The target is a cation:proton antiporter from Pseudomonas, possibly a single domain of it. Every structure and every binding effect described here is a computational prediction, not a laboratory measurement.

Target sequence: MLRAGKQPPRSAFVHIPLALRDPHGLAALSMITTVVPGTVWSELALDRTVLLLHVFDLDDEAAFIQHFKDTYERPLMEIFQ

Starting antibody Fv, with the heavy-chain domain as HC and the light-chain domain as LC, each numbered sequentially from its first residue: VH: QVQLQESGPGLVKPSETLSLTCTVSGSSLTNYSLHWVRQPPGKGLEGLGVILFSGVTYYNSALMSRVTISKDNSKSQVSLKMSSLTAADTAVYYCARFDRRDDTEVWGQGTTVTVSS VL: DIQMTQSPSSLSASLGDRVTISCSASQGISINLNWYQQKPDGTVKLLIYYTSKLQSGVPSRFSGSGSGTDYTLTISSLQPEDIATYYCQQDLLATRTFGGGTKLEIK

A model of the two together, with the target as the first chain:
Amino acid sequence: MLRAGKQPPRSAFVHIPLALRDPHGLAALSMITTVVPGTVWSELALDRTVLLLHVFDLDDEAAFIQHFKDTYERPLMEIFQ
Amino acid sequence: QVQLQESGPGLVKPSETLSLTCTVSGSSLTNYSLHWVRQPPGKGLEGLGVILFSGVTYYNSALMSRVTISKDNSKSQVSLKMSSLTAADTAVYYCARFDRRDDTEVWGQGTTVTVSS
Amino acid sequence: DIQMTQSPSSLSASLGDRVTISCSASQGISINLNWYQQKPDGTVKLLIYYTSKLQSGVPSRFSGSGSGTDYTLTISSLQPEDIATYYCQQDLLATRTFGGGTKLEIK
């Protein structure tokens, strides 16, 4: 509950804009995030435009978003249209 | 179907605060994201910011000190406030919303704001 | 914020011409780029999302390509209804950043 020590880990909720529209692609993305270290799937917007993740030890939000989209979303965009 | 309607004053004086409202009809506002975009006369589109489904806002960095976006789910309304107006803020102001479930993108008709003494 | 630079700012072309519009981002945007069309009456529509994917109802003469920082919209054979201003827009981050626009006119 309360953080230990003076400097907590830099964890944050991150909103990731999604281009992925296919329901099966989104299901695959949800499964992939269970094995991405330091991330927890929190909520997918009902309009499916934004994914909310909890990210432990976040340094650079924009860089994290770009890495996430390049590494995980982009292959799914190629598989699911 | 879903419709967006912007409303607010047409004429505002410099240094005052602009207050615009986007009213959403045909759908609940809850759990949706909404964007504000403006277009000065003869110029291009400029994104002002977004209020995401979670209520978290992101703003254009050039404007973030002057812009506030908020929502009232019970009234199905999203508000834009912009302080310290100058003539450069004269523009048509739009709200826009996406829904990837049915792959729709809806823009309001826009409301013209003129900043003049 | 990610800056989007569009060229040219205006373009005149003949019916049937192949038209190409360029867009450059201030940093890599990993193909998270959309193209919008604004008709003279002010109506704005999404044409292409994710660099190359055609929005529903958009004619196949529109296509998009690019990667990294550099992106292109192509109209393969210009039609009269294509008179409009075209905007690129990055979709990597939550804030929308548009290019300055390209006004397309018929000679």

## Round 1: HC Asn31, LC Asn32 and LC Leu92

Three mutations enter together: HC Asn31→His in CDR-H1, LC Asn32→Gln in CDR-L1 and LC Leu92→Asn in CDR-L3. The triple mutant is expected to be a much weaker binder than the starting design, which remains the running best. HC His31 still touches the target's Leu46, as asparagine did. In the light chain, Gln32 stays against the target's Lys69 but loses the hydrogen bond Asn32 made to it. Leu92 lay against the target's Gln66 and Lys69; Asn92 keeps only a hydrogen bond to Gln66. Lost hydrophobic surface at LC 92 may contribute, but the three effects cannot be separated.

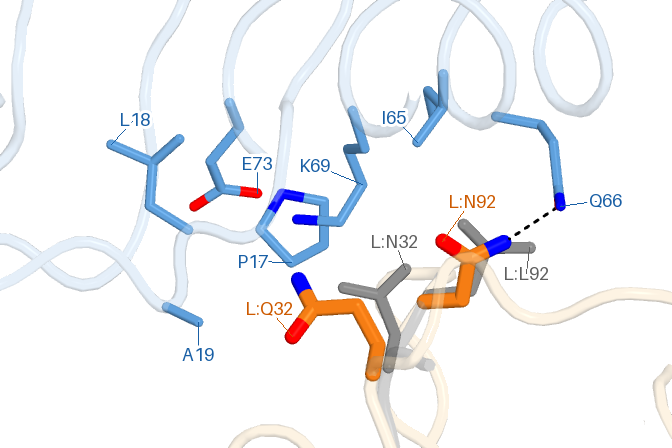
LC Leu92→Asn and LC Asn32→Gln near target Gln66 and Lys69, with the old side chains in gray, the new ones in orange and the target's residues in blue. Each close-up shows one of several predicted models, with close polar atoms joined by dashes; the text follows the consensus of the predictions, so the two can differ.

## Round 2: LC Asn32 to aspartate

LC Asn32→Asp is tried alone. Predicted affinity is about unchanged, and the running best stays as it is. The hydrogen bond from Asn32 to the target's Lys69 gives way to a salt bridge from Asp32 to the same lysine. However, the new negative charge also lies close to the target's Glu73. Attraction to one and repulsion from the other plausibly offset each other.

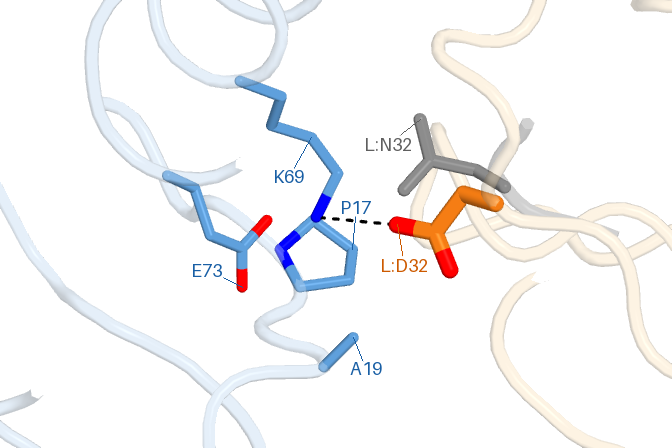
LC Asn32→Asp, drawn with target Lys69 and Glu73.

## Round 3: LC Gln55 to phenylalanine

LC Gln55→Phe changes a polar CDR-L2 residue to an aromatic one. The modelled interface neither gains nor loses appreciably, so the mutation is not carried forward. Gln55 hydrogen-bonds to the target's Arg21, whereas Phe55, which cannot form such a side-chain bond, finds no lasting contact. The original bond probably contributes little here.

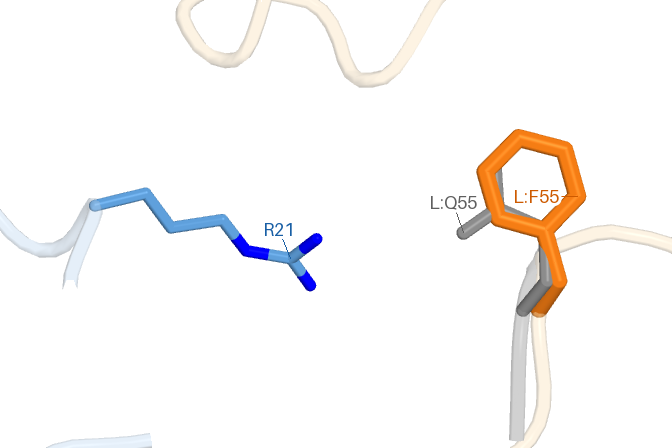
LC Gln55→Phe, drawn with target Arg21.

## Round 4: HC Tyr32 and LC Ser30

HC Tyr32→Asn in CDR-H1 is paired with LC Ser30→Asn in CDR-L1. Together they are expected to reduce affinity, and neither is kept. HC Tyr32 rests against the target's Asp47; Asn32 still touches it and adds a hydrogen bond. LC Ser30 hydrogen-bonds to the target's Gln66 and Asp70, while Asn30 holds on to Asp70 alone. LC Leu93 also loses its contact with the target's Ile65. The loss of tyrosine's broad aromatic surface may matter, though the pairing leaves the cause open.

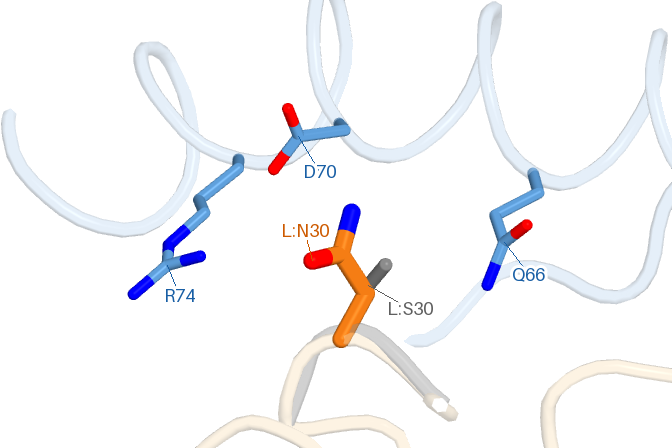
LC Ser30→Asn, drawn with target Gln66, Asp70 and Arg74.

## Round 5: HC Leu52 and LC Ile31

HC Leu52→Phe in CDR-H2 is combined with LC Ile31→Tyr in CDR-L1. The pair is expected to enhance affinity, and both mutations enter the running best. HC Phe52 covers the same target residues as leucine, His15 and Val50, and LC Tyr31 keeps Ile31's place against the target's Arg74. Neighboring HC Phe53 gains contact with the target's Leu52, while HC Ser54 and HC Asp103 each lose some packing. Larger aromatic surfaces could account for the gain, but nothing here shows which mutation supplies it.

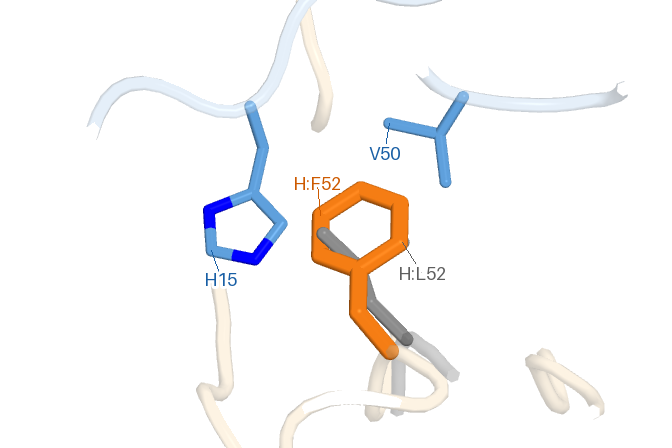
HC Leu52→Phe, drawn with target His15 and Val50.

## Round 6: HC Phe53 to leucine

HC Phe53→Leu shortens a CDR-H2 side chain. The mutant is expected to be a weaker binder, and phenylalanine stays. Phe53 reaches across the target's Glu43, Ala45, Val50 and Leu52; Leu53 touches only Ala45. Both residues are hydrophobic, so the likely difference is size: leucine is too small to cover the same patch.

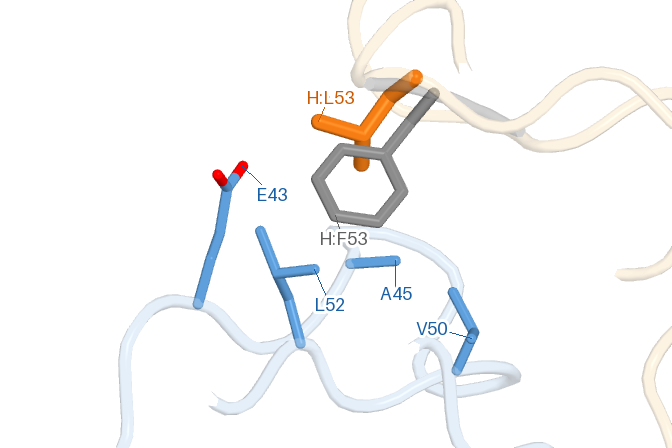
HC Phe53→Leu, drawn with target Glu43, Ala45, Val50 and Leu52.

## Round 7: HC Asn31 to glycine

HC Asn31→Gly removes a CDR-H1 side chain altogether. The modelled interface improves, and Gly31 joins the running best. Asn31 packs against the target's Leu46; Gly31 gives up that contact, but its backbone now hydrogen-bonds with the backbone of the target's Leu46 and Asp47. With no side chain in the way, the loop can probably come close enough for these bonds.

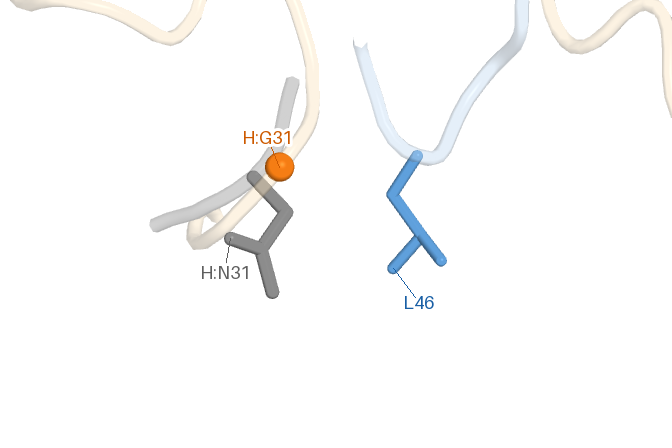
HC Asn31→Gly, drawn with target Leu46.

## Round 8: HC Arg100 to histidine

HC Arg100→His is made alone in CDR-H3. It is expected to bind about as well as the running best, which is retained. Arg100 packs on the target's Arg21, Arg48 and Thr49, bonds to the backbone of Leu18 and Asp47, and sits uncomfortably near the like charge of Arg21. His100 instead rests on the target's Leu46 and Asp47. HC Phe98 picks up contacts with the target's Arg21 and Thr49, while HC Arg101 loses its hold on Leu46. Relief from the crowding of positive charge may balance the lost contacts.

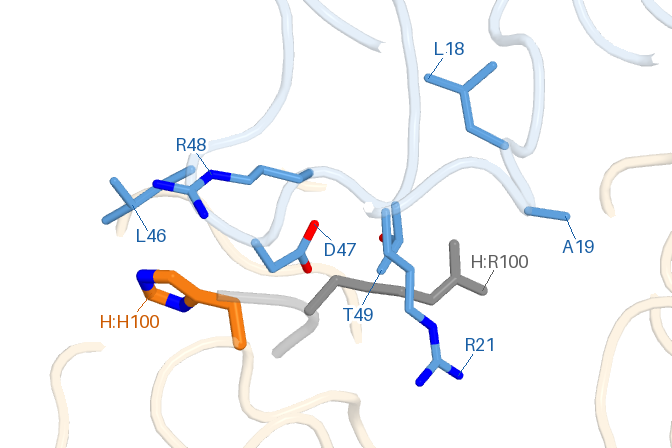
HC Arg100→His, drawn with target Arg21, Leu46, Asp47, Arg48 and Thr49.

## Round 9: HC Ser33, HC Phe53 and HC Phe98

This round joins HC Ser33→Thr in CDR-H1, HC Phe53→Ala in CDR-H2 and HC Phe98→Leu in CDR-H3. The combination is expected to reduce affinity, and none of it is kept. Thr33 retains the backbone hydrogen bond to the target's Asp47 and adds side-chain bonds to Asp47 and Thr49. Leu98 settles on Thr49, where Phe98 made only fleeting contact. Ala53, by contrast, loses all four of Phe53's target contacts. That emptied hydrophobic patch is the likeliest cost, in keeping with the result for leucine at the same position.

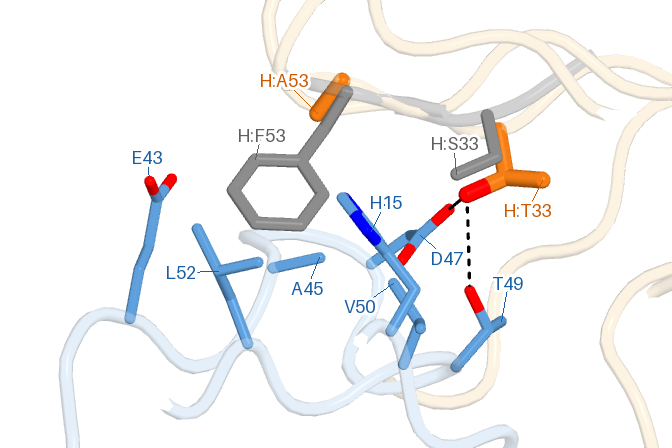
HC Ser33→Thr and HC Phe53→Ala, drawn with target Ala45, Asp47, Thr49, Val50 and Leu52.

## Round 10: HC Gly31, HC Phe53 and LC Leu93

HC Gly31→Asp, HC Phe53→Pro and LC Leu93→Lys, the last in CDR-L3, are introduced together. The modelled interface deteriorates sharply, and the running best is untouched. HC Asp31 touches the target's Leu46 but lacks glycine's backbone bonds. HC Pro53 keeps only Ala45 of phenylalanine's four partners. LC Leu93 packs on the target's Ala62 and Ile65, whereas Lys93 has only a glancing contact with Pro17 and Ala62. New hydrogen bonds from HC Ser33 to Asp47 and Thr49 do not rescue the design. Lost hydrophobic packing at two sites probably weighs heavily, though the shares are unknown.

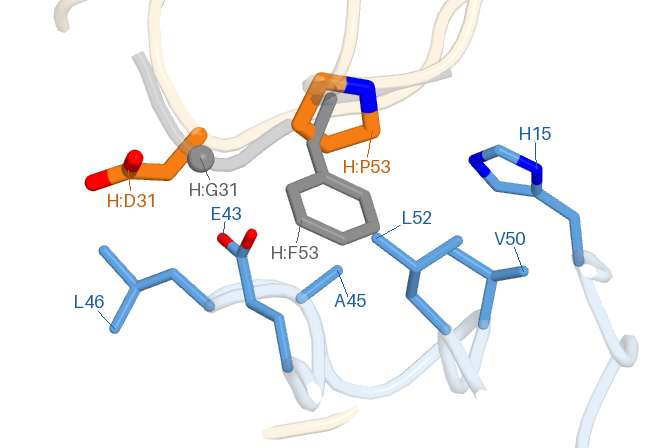
HC Phe53→Pro and HC Gly31→Asp, drawn with target Ala45, Leu46, Val50 and Leu52.

## Round 11: LC Ser30 to leucine

LC Ser30→Leu puts a hydrophobic side chain in CDR-L1. Predicted affinity barely moves, and serine remains. Ser30 hydrogen-bonds to the target's Gln66 and Asp70; Leu30 packs on the same two residues without those bonds. Nearby, LC Gln27 gains a hydrogen bond to Gln66 while LC Gly28 loses one. Added packing may simply replace the lost polar contacts.

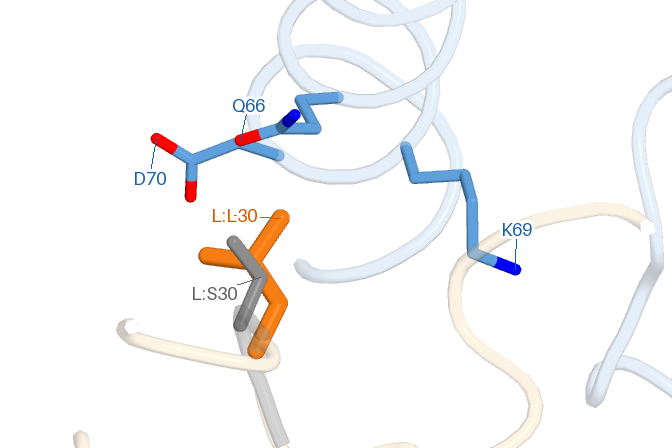
LC Ser30→Leu, drawn with target Gln66, Lys69 and Asp70.

## Round 12: HC Arg100, LC Ser30 and LC Thr95

HC Arg100→His returns, now with LC Ser30→Asp in CDR-L1 and LC Thr95→Val in CDR-L3. The trio is expected to be a stronger binder, and all three mutations are carried forward. His100 now keeps the packing on the target's Arg21, Arg48 and Thr49 and the backbone bonds with Asp47, and gains a side-chain bond to the backbone of Arg48. LC Asp30 bonds to Gln66 but lies near the like-charged Asp70. Position 95 has no steady target contact before or after. Since His100 alone made little difference, the benefit seems to need at least one light-chain mutation, but the contacts do not show which.

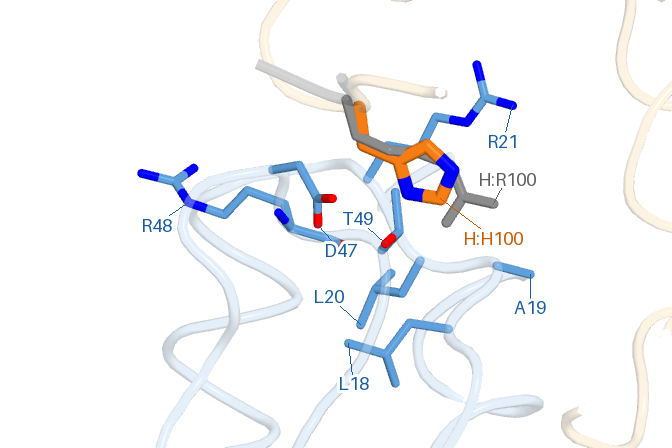
HC Arg100→His, drawn with target Arg21, Asp47, Arg48 and Thr49.

## Round 13: HC Asp99 and LC Tyr31

HC Asp99→Tyr in CDR-H3 accompanies LC Tyr31→Asp in CDR-L1. The double mutant is expected to bind more weakly, and both original residues stay. HC Tyr99 still packs on the target's Asp47. LC Tyr31's hydrogen bond and packing on the target's Arg74 become a salt bridge from Asp31, and LC Asp30 forms another. Meanwhile HC Arg101 loses packing on Leu46 and comes near the like-charged Arg48. That disturbance may outweigh the added salt bridges, but the two mutations are not separated.

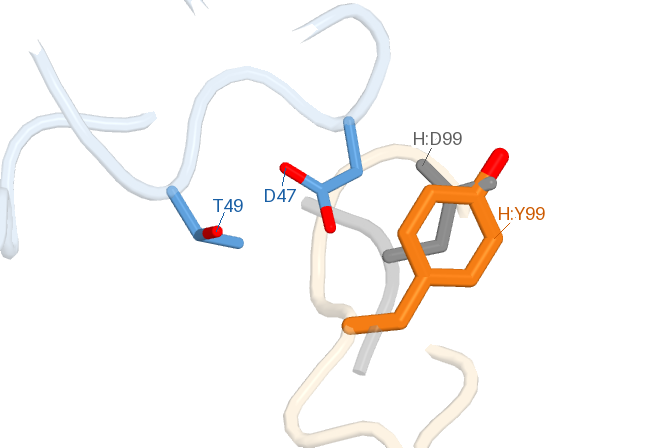
HC Asp99→Tyr, drawn with target Asp47 and Thr49.

## Round 14: LC Asn32 to serine

LC Asn32→Ser trims the CDR-L1 residue facing the target's Lys69. The mutation is expected to reduce affinity, and asparagine is retained. Asn32 hydrogen-bonds to Lys69; Ser32 hardly reaches it, probably because its side chain is shorter. HC Tyr58 also loses packing on the target's Glu61, and LC Gln27 loses its bond to Gln66.

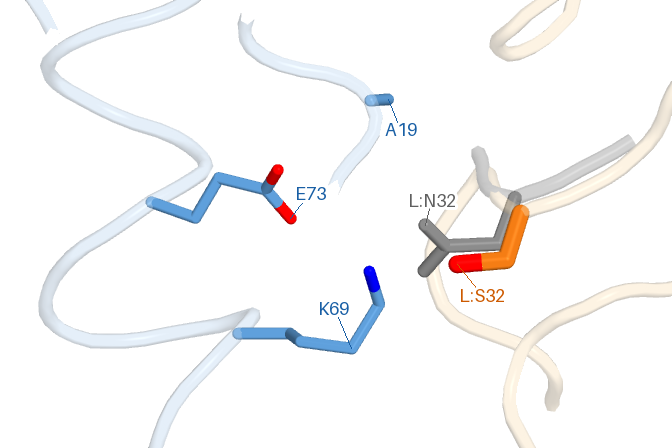
LC Asn32→Ser, drawn with target Ala19, Lys69 and Glu73.

## Round 15: LC Tyr31 and LC Tyr49

LC Tyr31→Arg in CDR-L1 is tested with LC Tyr49→His in the framework. The pair is predicted to leave affinity about where it was, and neither mutation is adopted. Tyr31 bonds to and packs on the target's Arg74, but Arg31 makes no steady contact, plausibly because two positive charges repel. His49 still packs on the target's Arg21, as tyrosine did. Why losing the contact at position 31 costs so little is not evident from the contacts.

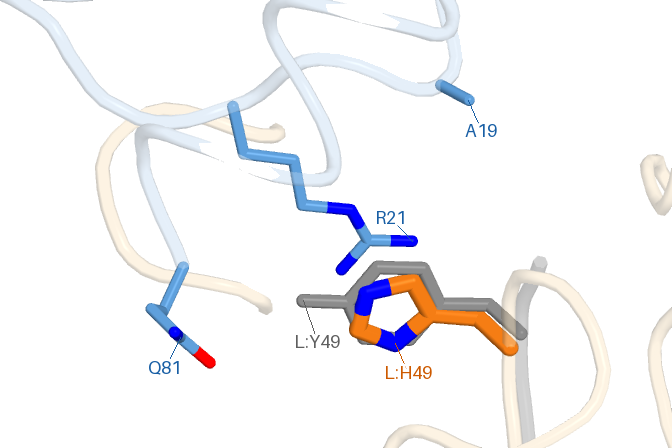
LC Tyr49→His, drawn with target Ala19, Arg21 and Gln81.

## Round 16: HC Gly31, HC Ser54 and LC Tyr50

HC Gly31→Lys in CDR-H1, HC Ser54→Asn in CDR-H2 and LC Tyr50→His in CDR-L2 arrive together. The modelled interface deteriorates, and all three are dropped. HC Lys31 packs on the target's Leu46 but loses glycine's backbone bonds, and HC Ser33 loses its own to Asp47. HC Asn54 keeps serine's hydrogen bond to the target's His15, and LC His50 still covers Ala19 and Met77. Even a new salt bridge from HC Arg97 to Asp47 does not compensate. The lost backbone bonding is a plausible cause, not a proven one.

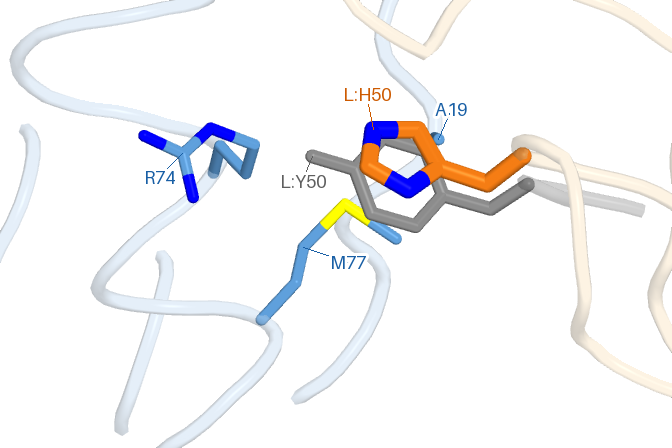
LC Tyr50→His, drawn with target Ala19, Arg74 and Met77.

## Round 17: HC Phe52, HC Tyr58 and HC Phe98

HC Phe52→Leu and HC Tyr58→Asp, both in CDR-H2, join HC Phe98→Ile in CDR-H3. Together they are expected to make a weaker binder, and the running best stands. Leu52 still packs on the target's His15 and Val50, and residue 98 has only marginal contact either way. Tyr58, however, bonds to and packs on the target's Glu61, while Asp58 makes no steady contact, as expected when two negative charges meet. Backbone bonds to Asp47 from HC Gly31, Ser33 and His100 also disappear.

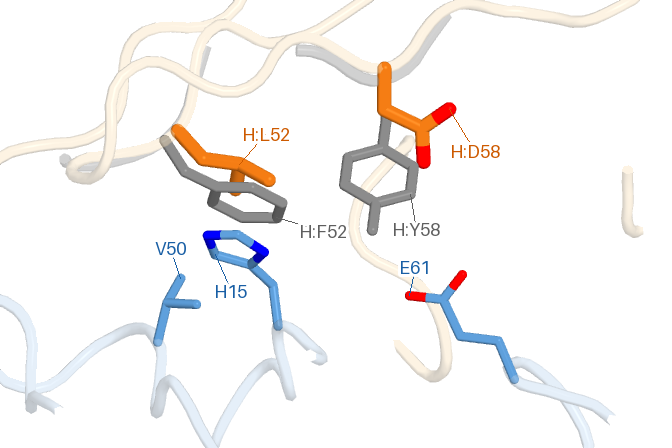
HC Phe52→Leu and HC Tyr58→Asp, drawn with target His15, Val50 and Glu61.

## The final design

The overall best is the design from round 12, carrying HC Asn31→Gly, Leu52→Phe and Arg100→His with LC Ser30→Asp, Ile31→Tyr and Thr95→Val. It is expected to be a much stronger binder than the starting antibody.

Final design: VH: QVQLQESGPGLVKPSETLSLTCTVSGSSLTGYSLHWVRQPPGKGLEGLGVIFFSGVTYYNSALMSRVTISKDNSKSQVSLKMSSLTAADTAVYYCARFDHRDDTEVWGQGTTVTVSS VL: DIQMTQSPSSLSASLGDRVTISCSASQGIDYNLNWYQQKPDGTVKLLIYYTSKLQSGVPSRFSGSGSGTDYTLTISSLQPEDIATYYCQQDLLAVRTFGGGTKLEIK

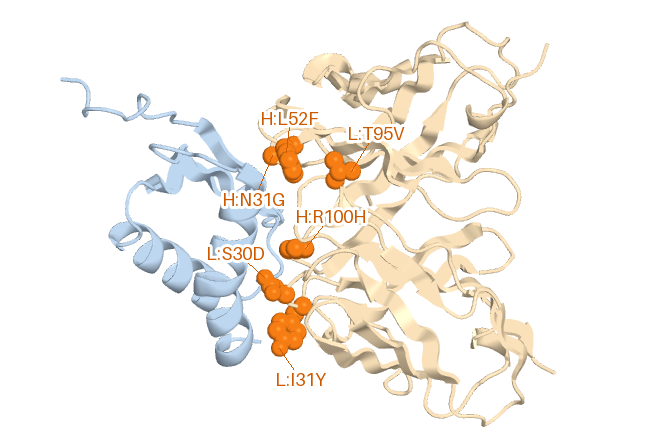
The whole final complex, with the target in pale blue, the binder in pale orange and the side chains that differ from the start as orange spheres.

## What this target wants from a binder

The predictions favor a large aromatic residue at HC 53, over the target's Glu43, Ala45, Val50 and Leu52. Leucine alone weakens the modelled interface, and alanine and proline appear only in losing combinations. Phenylalanine at HC 52 belongs to a favorable pair, but its own share is unresolved.

At HC 31, the predictions favor glycine, whose backbone meets that of the target's Leu46 and Asp47. Histidine, aspartate and lysine there all occur in weaker combinations, so bulk is best avoided, with some doubt. Tyrosine at HC 58 suits Glu61; an acidic residue is a poor prospect beside that negative charge. Histidine at HC 100 is acceptable near Arg21 and Arg48, though alone it brings no clear gain.

On the light chain, position 32 needs a polar side chain that reaches Lys69: asparagine and aspartate serve about equally, and serine falls short. Leucines at LC 92 and 93 give hydrophobic cover over Gln66, Lys69, Ala62 and Ile65, and their polar or charged replacements appear only in much weaker combinations. Position 30 tolerates serine or leucine, and aspartate belongs to a favorable trio. Tyrosine at LC 31 fits Arg74, but its separate value is unproven. LC 55 seems free to vary.

Overall, the predictions favor preserving aromatic and hydrophobic cover, close backbone pairing at Asp47 and a well-matched partner for Lys69. A new salt bridge or hydrogen bond is not enough if it costs these.